The target is a methyl-accepting chemotaxis protein from Methanocella.

Target sequence: MKDEYRSCNPGISLEGPLSEEERKTLERKLVKTLNWIGVKIPQEVELKGKKVPLKEVMWDLMSKKECFTEEEKKILYDLEYALERKLKEDIKDVGTDEDKAEVLGHYCEAMGLMRAIVSLKAMVETDRCHDDRQKLSRRITDRRKVEAENWLGFLKRIDIY

Starting minibinder: SNYEDSIDVEEMEEIIKEVEELFKKLDLKDEDVRDLKEDFEGVKEDFEKYKDSDDPSDRFDLYFVQKDLKAVLELAQLFLAQQ

Co-folded model of the target and the binder:
């Protein structure tokens, strides 16, 4: 149990019943998800009753050396949409479930799904087809820059910096 | 040929050393600095766990460890500049 939640760092006691103060802490951390450092993307996720091997799918997409075809872009958009719906369900369950272990499970999955969604968005934003050699170098660099800029921009908007 | 081209263990080791030097200069009385250091120690633990693994799931996680180390470095540099 305790090792399950290390990577999502819930900031509440793992023992005892869930207090409303603890629930508010988790809800605040979900909104403040400013720092995904150390958060793991789930190995698999259940989407519409099917277990999707999320890490494997994302790794295949991330390893592509060529431009995404229109079909691959559609797969990316469909996956992102499905993950966003699952994220909303997890956030709702954090706010409404009574069992602490279930709430923590939904919280940690929500954290990992947010990281997955941000990564998928960055892949689409940096996918510009040009010179293949130049494109590969640019894609890696642009993805890193977009993720860092989105992170810093978010921090500035909420007055942390 | 693919995801292997993006994982660079030697780069990660260099980043870790650089971040460790930055924390010697950072003011640990600042809560944000302490929080970043806790994140860094967790990511460093994950690096040691995954750096030599051939398991595909561990390689996926190591790719994100690399991104996390770069983020820690950038944030530590930002905090130092603000001191």
């Amino acid at each position: 149990m305790k090792d399950e939640y290390r990577s999502c760092n819930p900031g509440i006691s793992l023992e005892g019943p869930l207090s409303e103060e603890e629930r508010k802490t988790l809800e605040r951390k979900l909104v403040k998800t400013l720092n995904w450092i150390g958060v793991k993307i789930p190995q698999e996720v259940e989407l519409k009753g099917k277990k999707v091997p999320l890490k494997e799918v994302m790794w295949d997409l991330m390893s592509k050396k060529e431009c995404f075809t229109e079909e691959e872009k559609k797969i990316l958009y469909d996956l992102e949409y499905a993950l966003e719906r699952k994220l909303k369900e997890d956030i709702k369950d954090v706010g409404t479930d009574e069992d602490k272990a279930e709430v923590l499970g939904h919280y940690c999955e929500a954290m990992g799904l947010m990281r997955a969604i941000v990564s998928l968005k960055a892949m689409v934003e940096t996918d510009r087809c040009h010179d293949d050699r130049q494109k590969l170098s640019r894609r890696i660099t642009d993805r890193r820059k977009v993720e860092a800029e989105n992170w810093l921009g978010f921090l500035k908007r909420i007055d942390i910096y | 040929s693919n995801y292997e081209d993006s994982i660079d263990v030697e780069e990660m080791e260099e980043i870790i050393k650089e971040v460790e030097e930055l924390f010697k200069k950072l003011d640990l009385k600042d809560e944000d600095v302490r929080d970043l250091k806790e994140d860094f120690e967790g990511v460093k633990e994950d690096f040691e766990k995954y750096k030599d693994s051939d398991d595909p799931s561990d390689r996926f996680d190591l790719y994100f460890v690399q991104k996390d180390l770069k983020a820690v470095l950038e944030l530590a540099q930002l905090f130092l500049a603000q001191q």

All structures here, and all verdicts on whether binding rises, falls or holds, are computed rather than measured.

How do the substitutions Y3D and A71I affect the starting binder?

The design is predicted to match it, so the start remains the incumbent. Position 3, in helix 1, trades packing against target W59 and S63 for a salt bridge to target K65. In helix 4, I71 meets target I37 as alanine did, while K67 loses its bridge to target E147. Gains and losses may cancel.

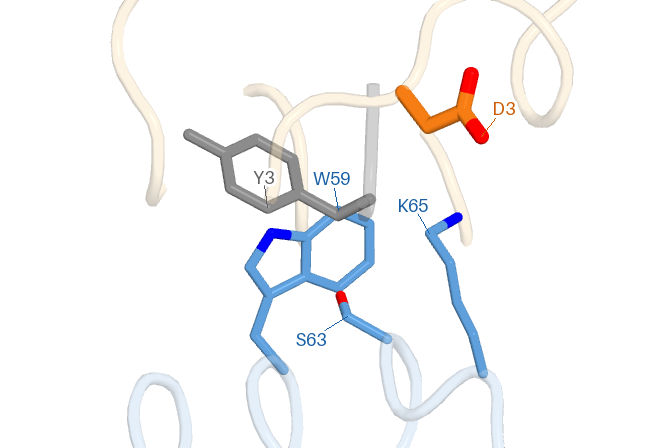
Y3D beside target W59, S63 and K65, with the old side chain gray, the new orange and target residues blue. Here and below, any dashes link polar atoms that lie close in one sampled model; some don't hold up in repeat predictions, and the text doesn't count them.

Does a design with N2H, I7P and D68P outperform the incumbent?

No, it is predicted to fall far short, with no reliable bound arrangement. Binder D68, in helix 4, had touched target I37, hydrogen-bonded to the target's G38 backbone and paired with target R115. Proline removes the carboxylate and may distort the helix, though the two peripheral substitutions could contribute.

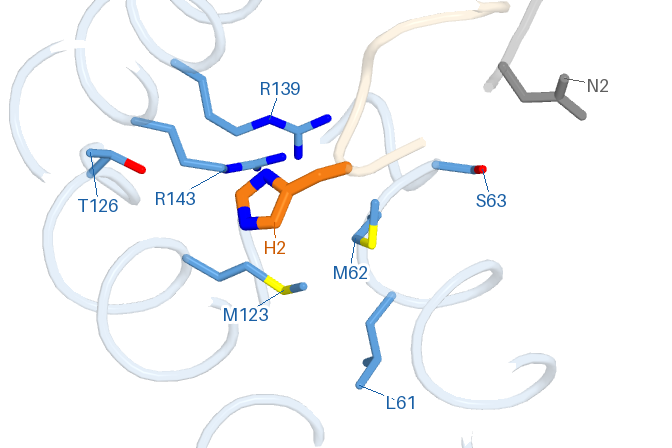
N2H, overlaid on the earlier pose, near target L61, M62 and S63.

Would Y3M, F64P and L78V make the binder hold the target differently?

Yes, it is expected to bind far more weakly, and its placement becomes uncertain. Binder F64 had rested against target I41, M62 and R115, whereas L78 had no lasting contact. Replacing that ring with a proline inside helix 4 is the likeliest cause.

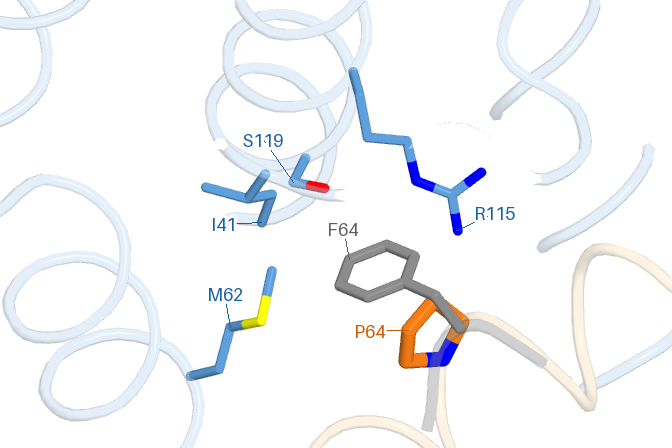
F64P with target I41, M62, R115 and S119.

Are G42D, F60E and K70D together positive, negative or null for affinity?

Negative, by prediction. Binder F60, in helix 4, had nestled among target I41, K55, M58, W59 and M62. Glutamate reaches only W59, and the binder shifts, losing its S57 and K67 polar contacts. Neither new aspartate engages the target steadily. A charge probably suits this largely hydrophobic patch poorly.

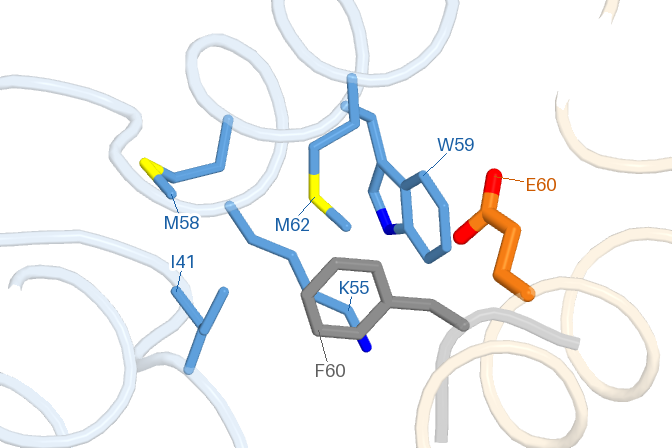
F60E among target I41, K55, M58, W59 and M62.

Are D5P and D61K likely to hurt the interaction?

Yes, the predicted harm is large, and no dependable complex emerges. Binder D61 had formed a salt bridge with target K55, so lysine plausibly turns attraction into repulsion. The proline may also disturb helix 1.

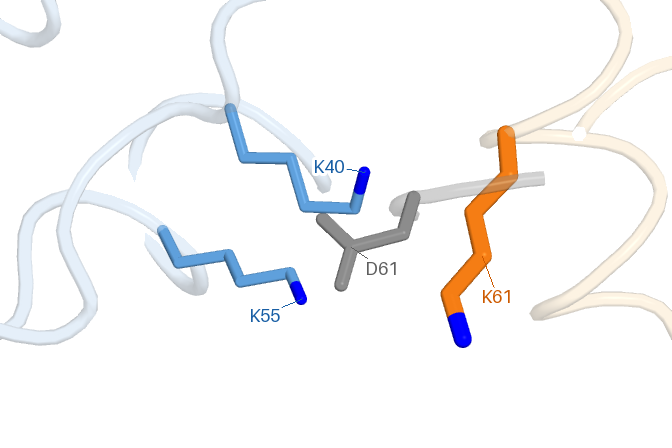
D61K near target K40 and K55.

How does a design with E20D and S57K compare with the incumbent?

It is predicted to bind better, and both substitutions carry forward. Binder S57 had hydrogen-bonded to target K55; the longer lysine pairs with target E56 and lies against W59. In helix 3, binder E31 gains contact with target R28, and binder D39 with target N9 and K32. Position 20 stays off the interface, making K57 the likelier contributor.

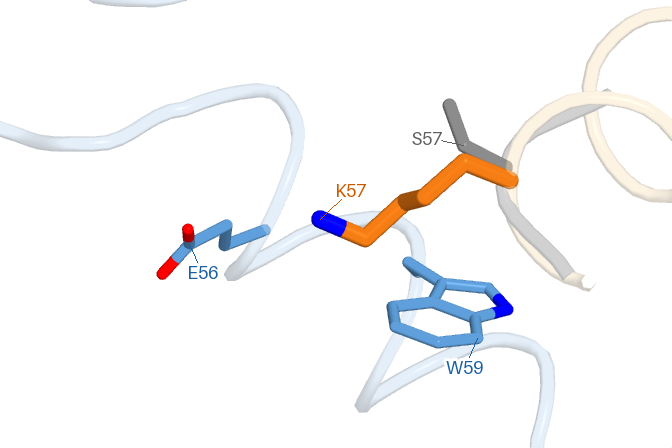
S57K with target E56 and W59, the old binder overlaid on the new pose.

Does the F64Y, D68N and L75R design beat the new incumbent?

No, it computes as far worse, without a trustworthy pose. All three sit in helix 4. Asparagine cannot keep the salt bridge to target R115, tyrosine adds a hydroxyl near hydrophobic residues, and arginine replaces a leucine resting on target L34. Any could be responsible.

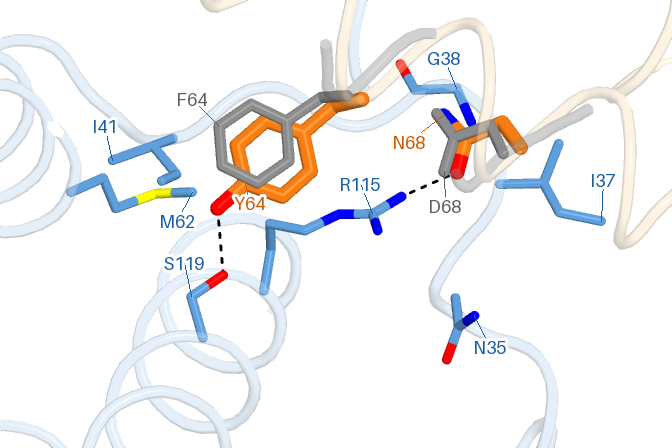
D68N and F64Y near target I37, G38, I41, M62 and R115.

Would Y3M and E31A change how tightly the binder holds?

Yes, modelled binding weakens. Methionine keeps contact with target M62 but loses tyrosine's packing and hydrogen bond with target W59. Alanine gives up the salt bridge to target R28. The two effects cannot be separated.

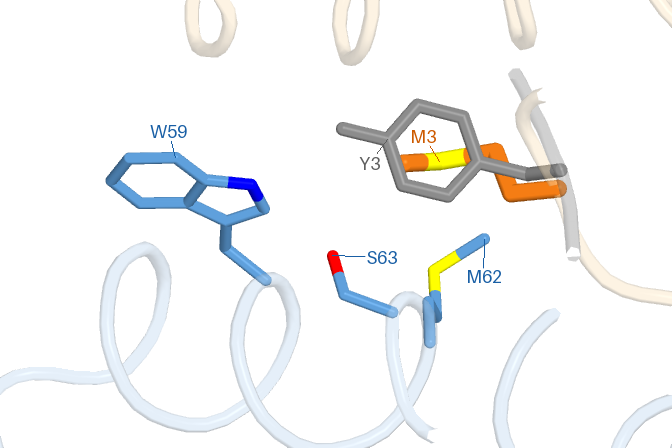
Y3M beside target W59, M62 and S63.

How do N2L, D39E and K57Q rate for affinity?

The predicted effect is negative. Binder E39 still touches target I37 but loses the links to target N9 and K32, perhaps because it is too long. Binder Q57 keeps target W59 but lacks the charge to bridge to E56. Position 2 remains marginal, and a new bridge from binder D32 to target K32 apparently cannot compensate.

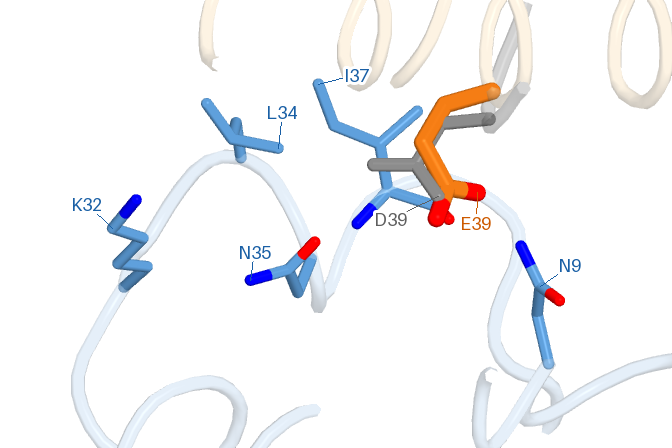
D39E near target N9, K32 and I37.

Might D32H, K57M and D68L harm the interaction?

Yes, severely, according to the prediction. The binder adopts a different pose, with M57 against target I41, W59 and M62, L68 against target L34, and H32 without a steady partner. These new hydrophobic contacts seem a poor replacement for the polar anchors at positions 57 and 68.

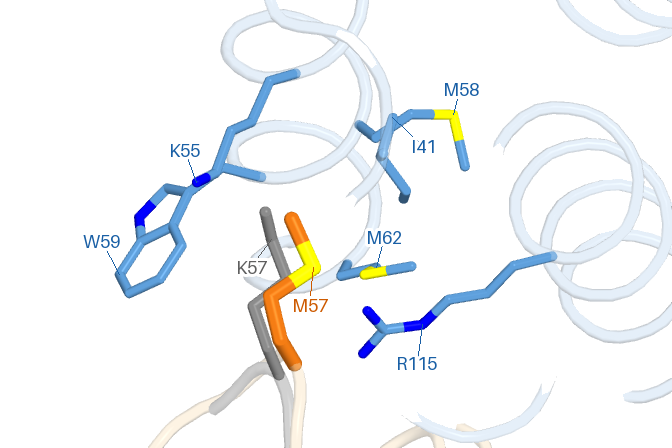
K57M with target I41, W59, M62 and R115, the old binder overlaid on the new pose.

What do E31D, Y63V and F64E do relative to the incumbent?

They are expected to leave it far weaker. The shorter D31 and V63 lose target R28 and M62, respectively. Binder E64 gains a salt bridge to target R115 but gives up phenylalanine's packing, suggesting that a charge pair cannot replace aromatic coverage here.

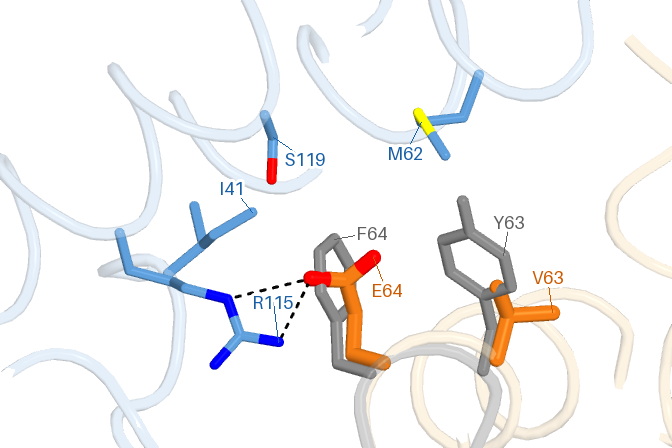
F64E and Y63V with target I41, M62 and R115.

Does a design with D68G and A71D bind better than the incumbent?

No, its predicted binding is far poorer. Glycine only grazes target I37 and G38, loses the bridge to target R115 and may loosen helix 4. Binder D71 still contacts target I37, but places a charge against that hydrophobic side chain.

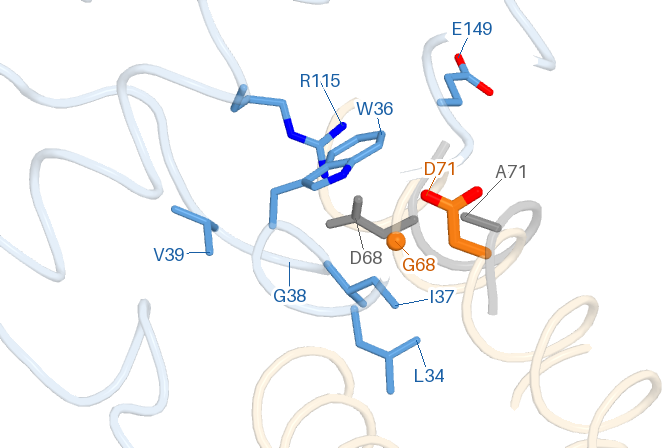
D68G and A71D near target I37, G38 and R115.

Would K57R, F64L and D68A alter binding?

Yes, it is predicted to weaken greatly, with no well-defined complex. Arginine preserves the charge at position 57, so suspicion falls more on the lost ring at 64 and carboxylate at 68, both of which had engaged target R115.

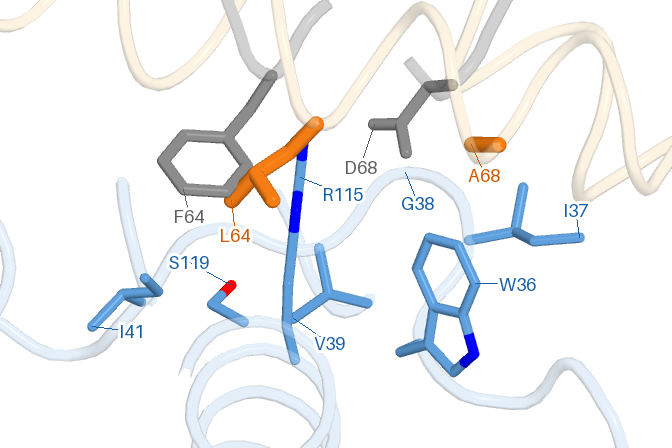
F64L and D68A with target I37, G38, I41 and R115.

Is the combination of D35E, D39N and A71K positive, negative or null?

Positive for predicted affinity, and this design becomes the incumbent. Binder N39 keeps target N9 and I37 and adds a hydrogen bond to the target's L34 backbone, plausibly because its amide can donate one. It gives up target K32, which pairs with binder E35 and now D32. Binder K71 still lies against target I37. No single substitution can take the credit.

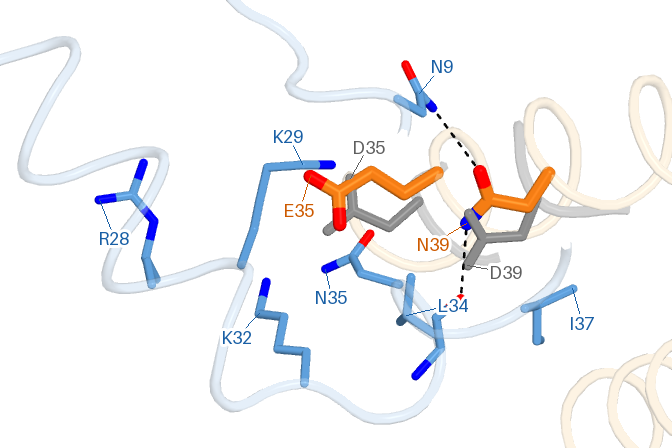
D39N and D35E near target N9, K32, L34 and I37.

Should E35Q, D46N and F64M be expected to hurt?

Yes, computed binding drops sharply. Neutralizing the two helix 3 acids removes salt bridges to target K32 and K40, although Q35 finds target K29 and L34. Binder M64 only brushes target I41 and R115, and binder K57 loses its partners. Lost charge pairing and looser packing may both matter.

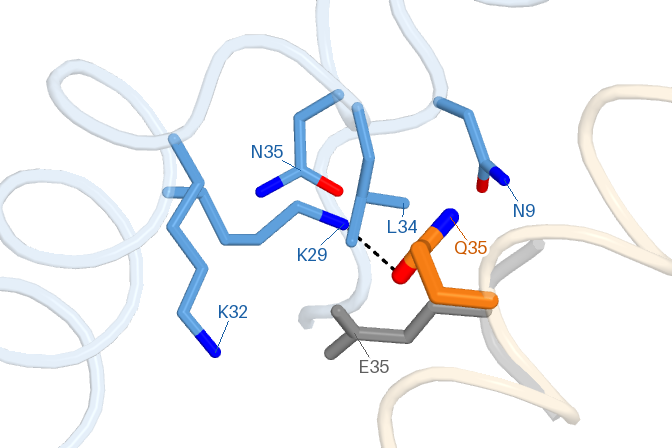
E35Q beside target K29, K32 and L34.

How does the binder fare with Y3F, V19A and D61E?

It is predicted to outperform the incumbent, and all three are kept. Binder F3 retains packing against target W59, M62 and S63 without tyrosine's hydrogen bond. Binder E61 preserves the bridge to target K55, and A19, in helix 2, makes no steady contact. These contacts do not explain the gain.

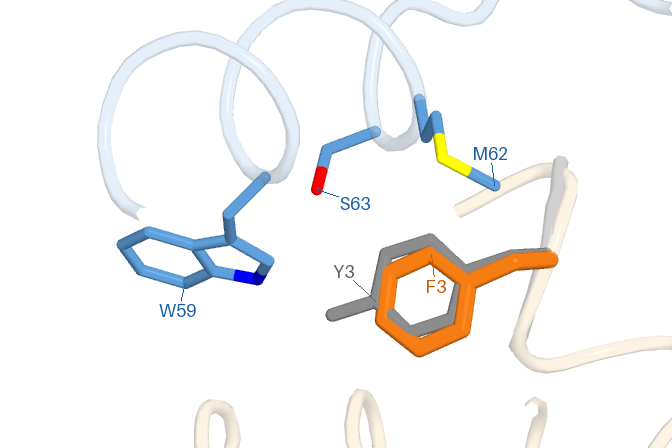
Y3F with target W59, M62 and S63.

Which design comes out best overall?

The one carrying Y3F, V19A, E20D, D35E, D39N, S57K, D61E and A71K, predicted to bind far better than the start: SNFEDSIDVEEMEEIIKEADELFKKLDLKDEDVRELKENFEGVKEDFEKYKDSDDPKDRFELYFVQKDLKKVLELAQLFLAQQ

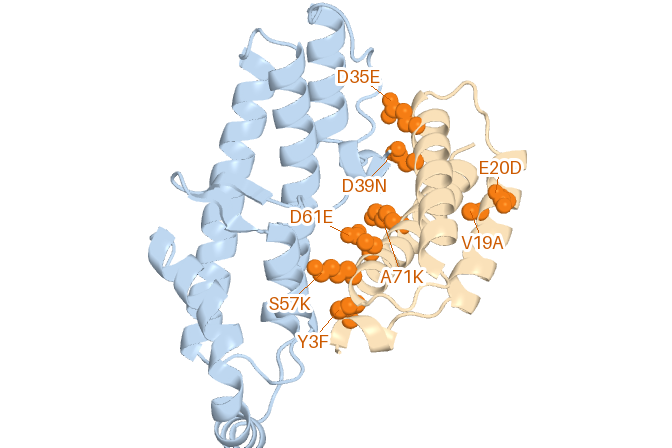
The final complex, with the target pale blue, the binder pale orange and substituted side chains as orange spheres.

What does this target want from a binder?

The predictions favor an intact helix 4 presenting aromatic F60, Y63 and F64 to the target's I41, W59 and M62 patch, with binder F3 alongside. They favor aspartate at 68, joining target G38 and R115, and hydrophobic V72 and L75 against target I37 and L34. Around this core, binder D32, D46, K57 and E61 complement target K32, K40, E56 and K55, respectively, while binder N39 supplies hydrogen bonds.

Because substitutions came in groups, individual roles are inferred. Still, every design replacing F64 or D68 fares far worse, and the predictions also argue against new prolines in helix 4, a charge at 60 and a positive residue at 61.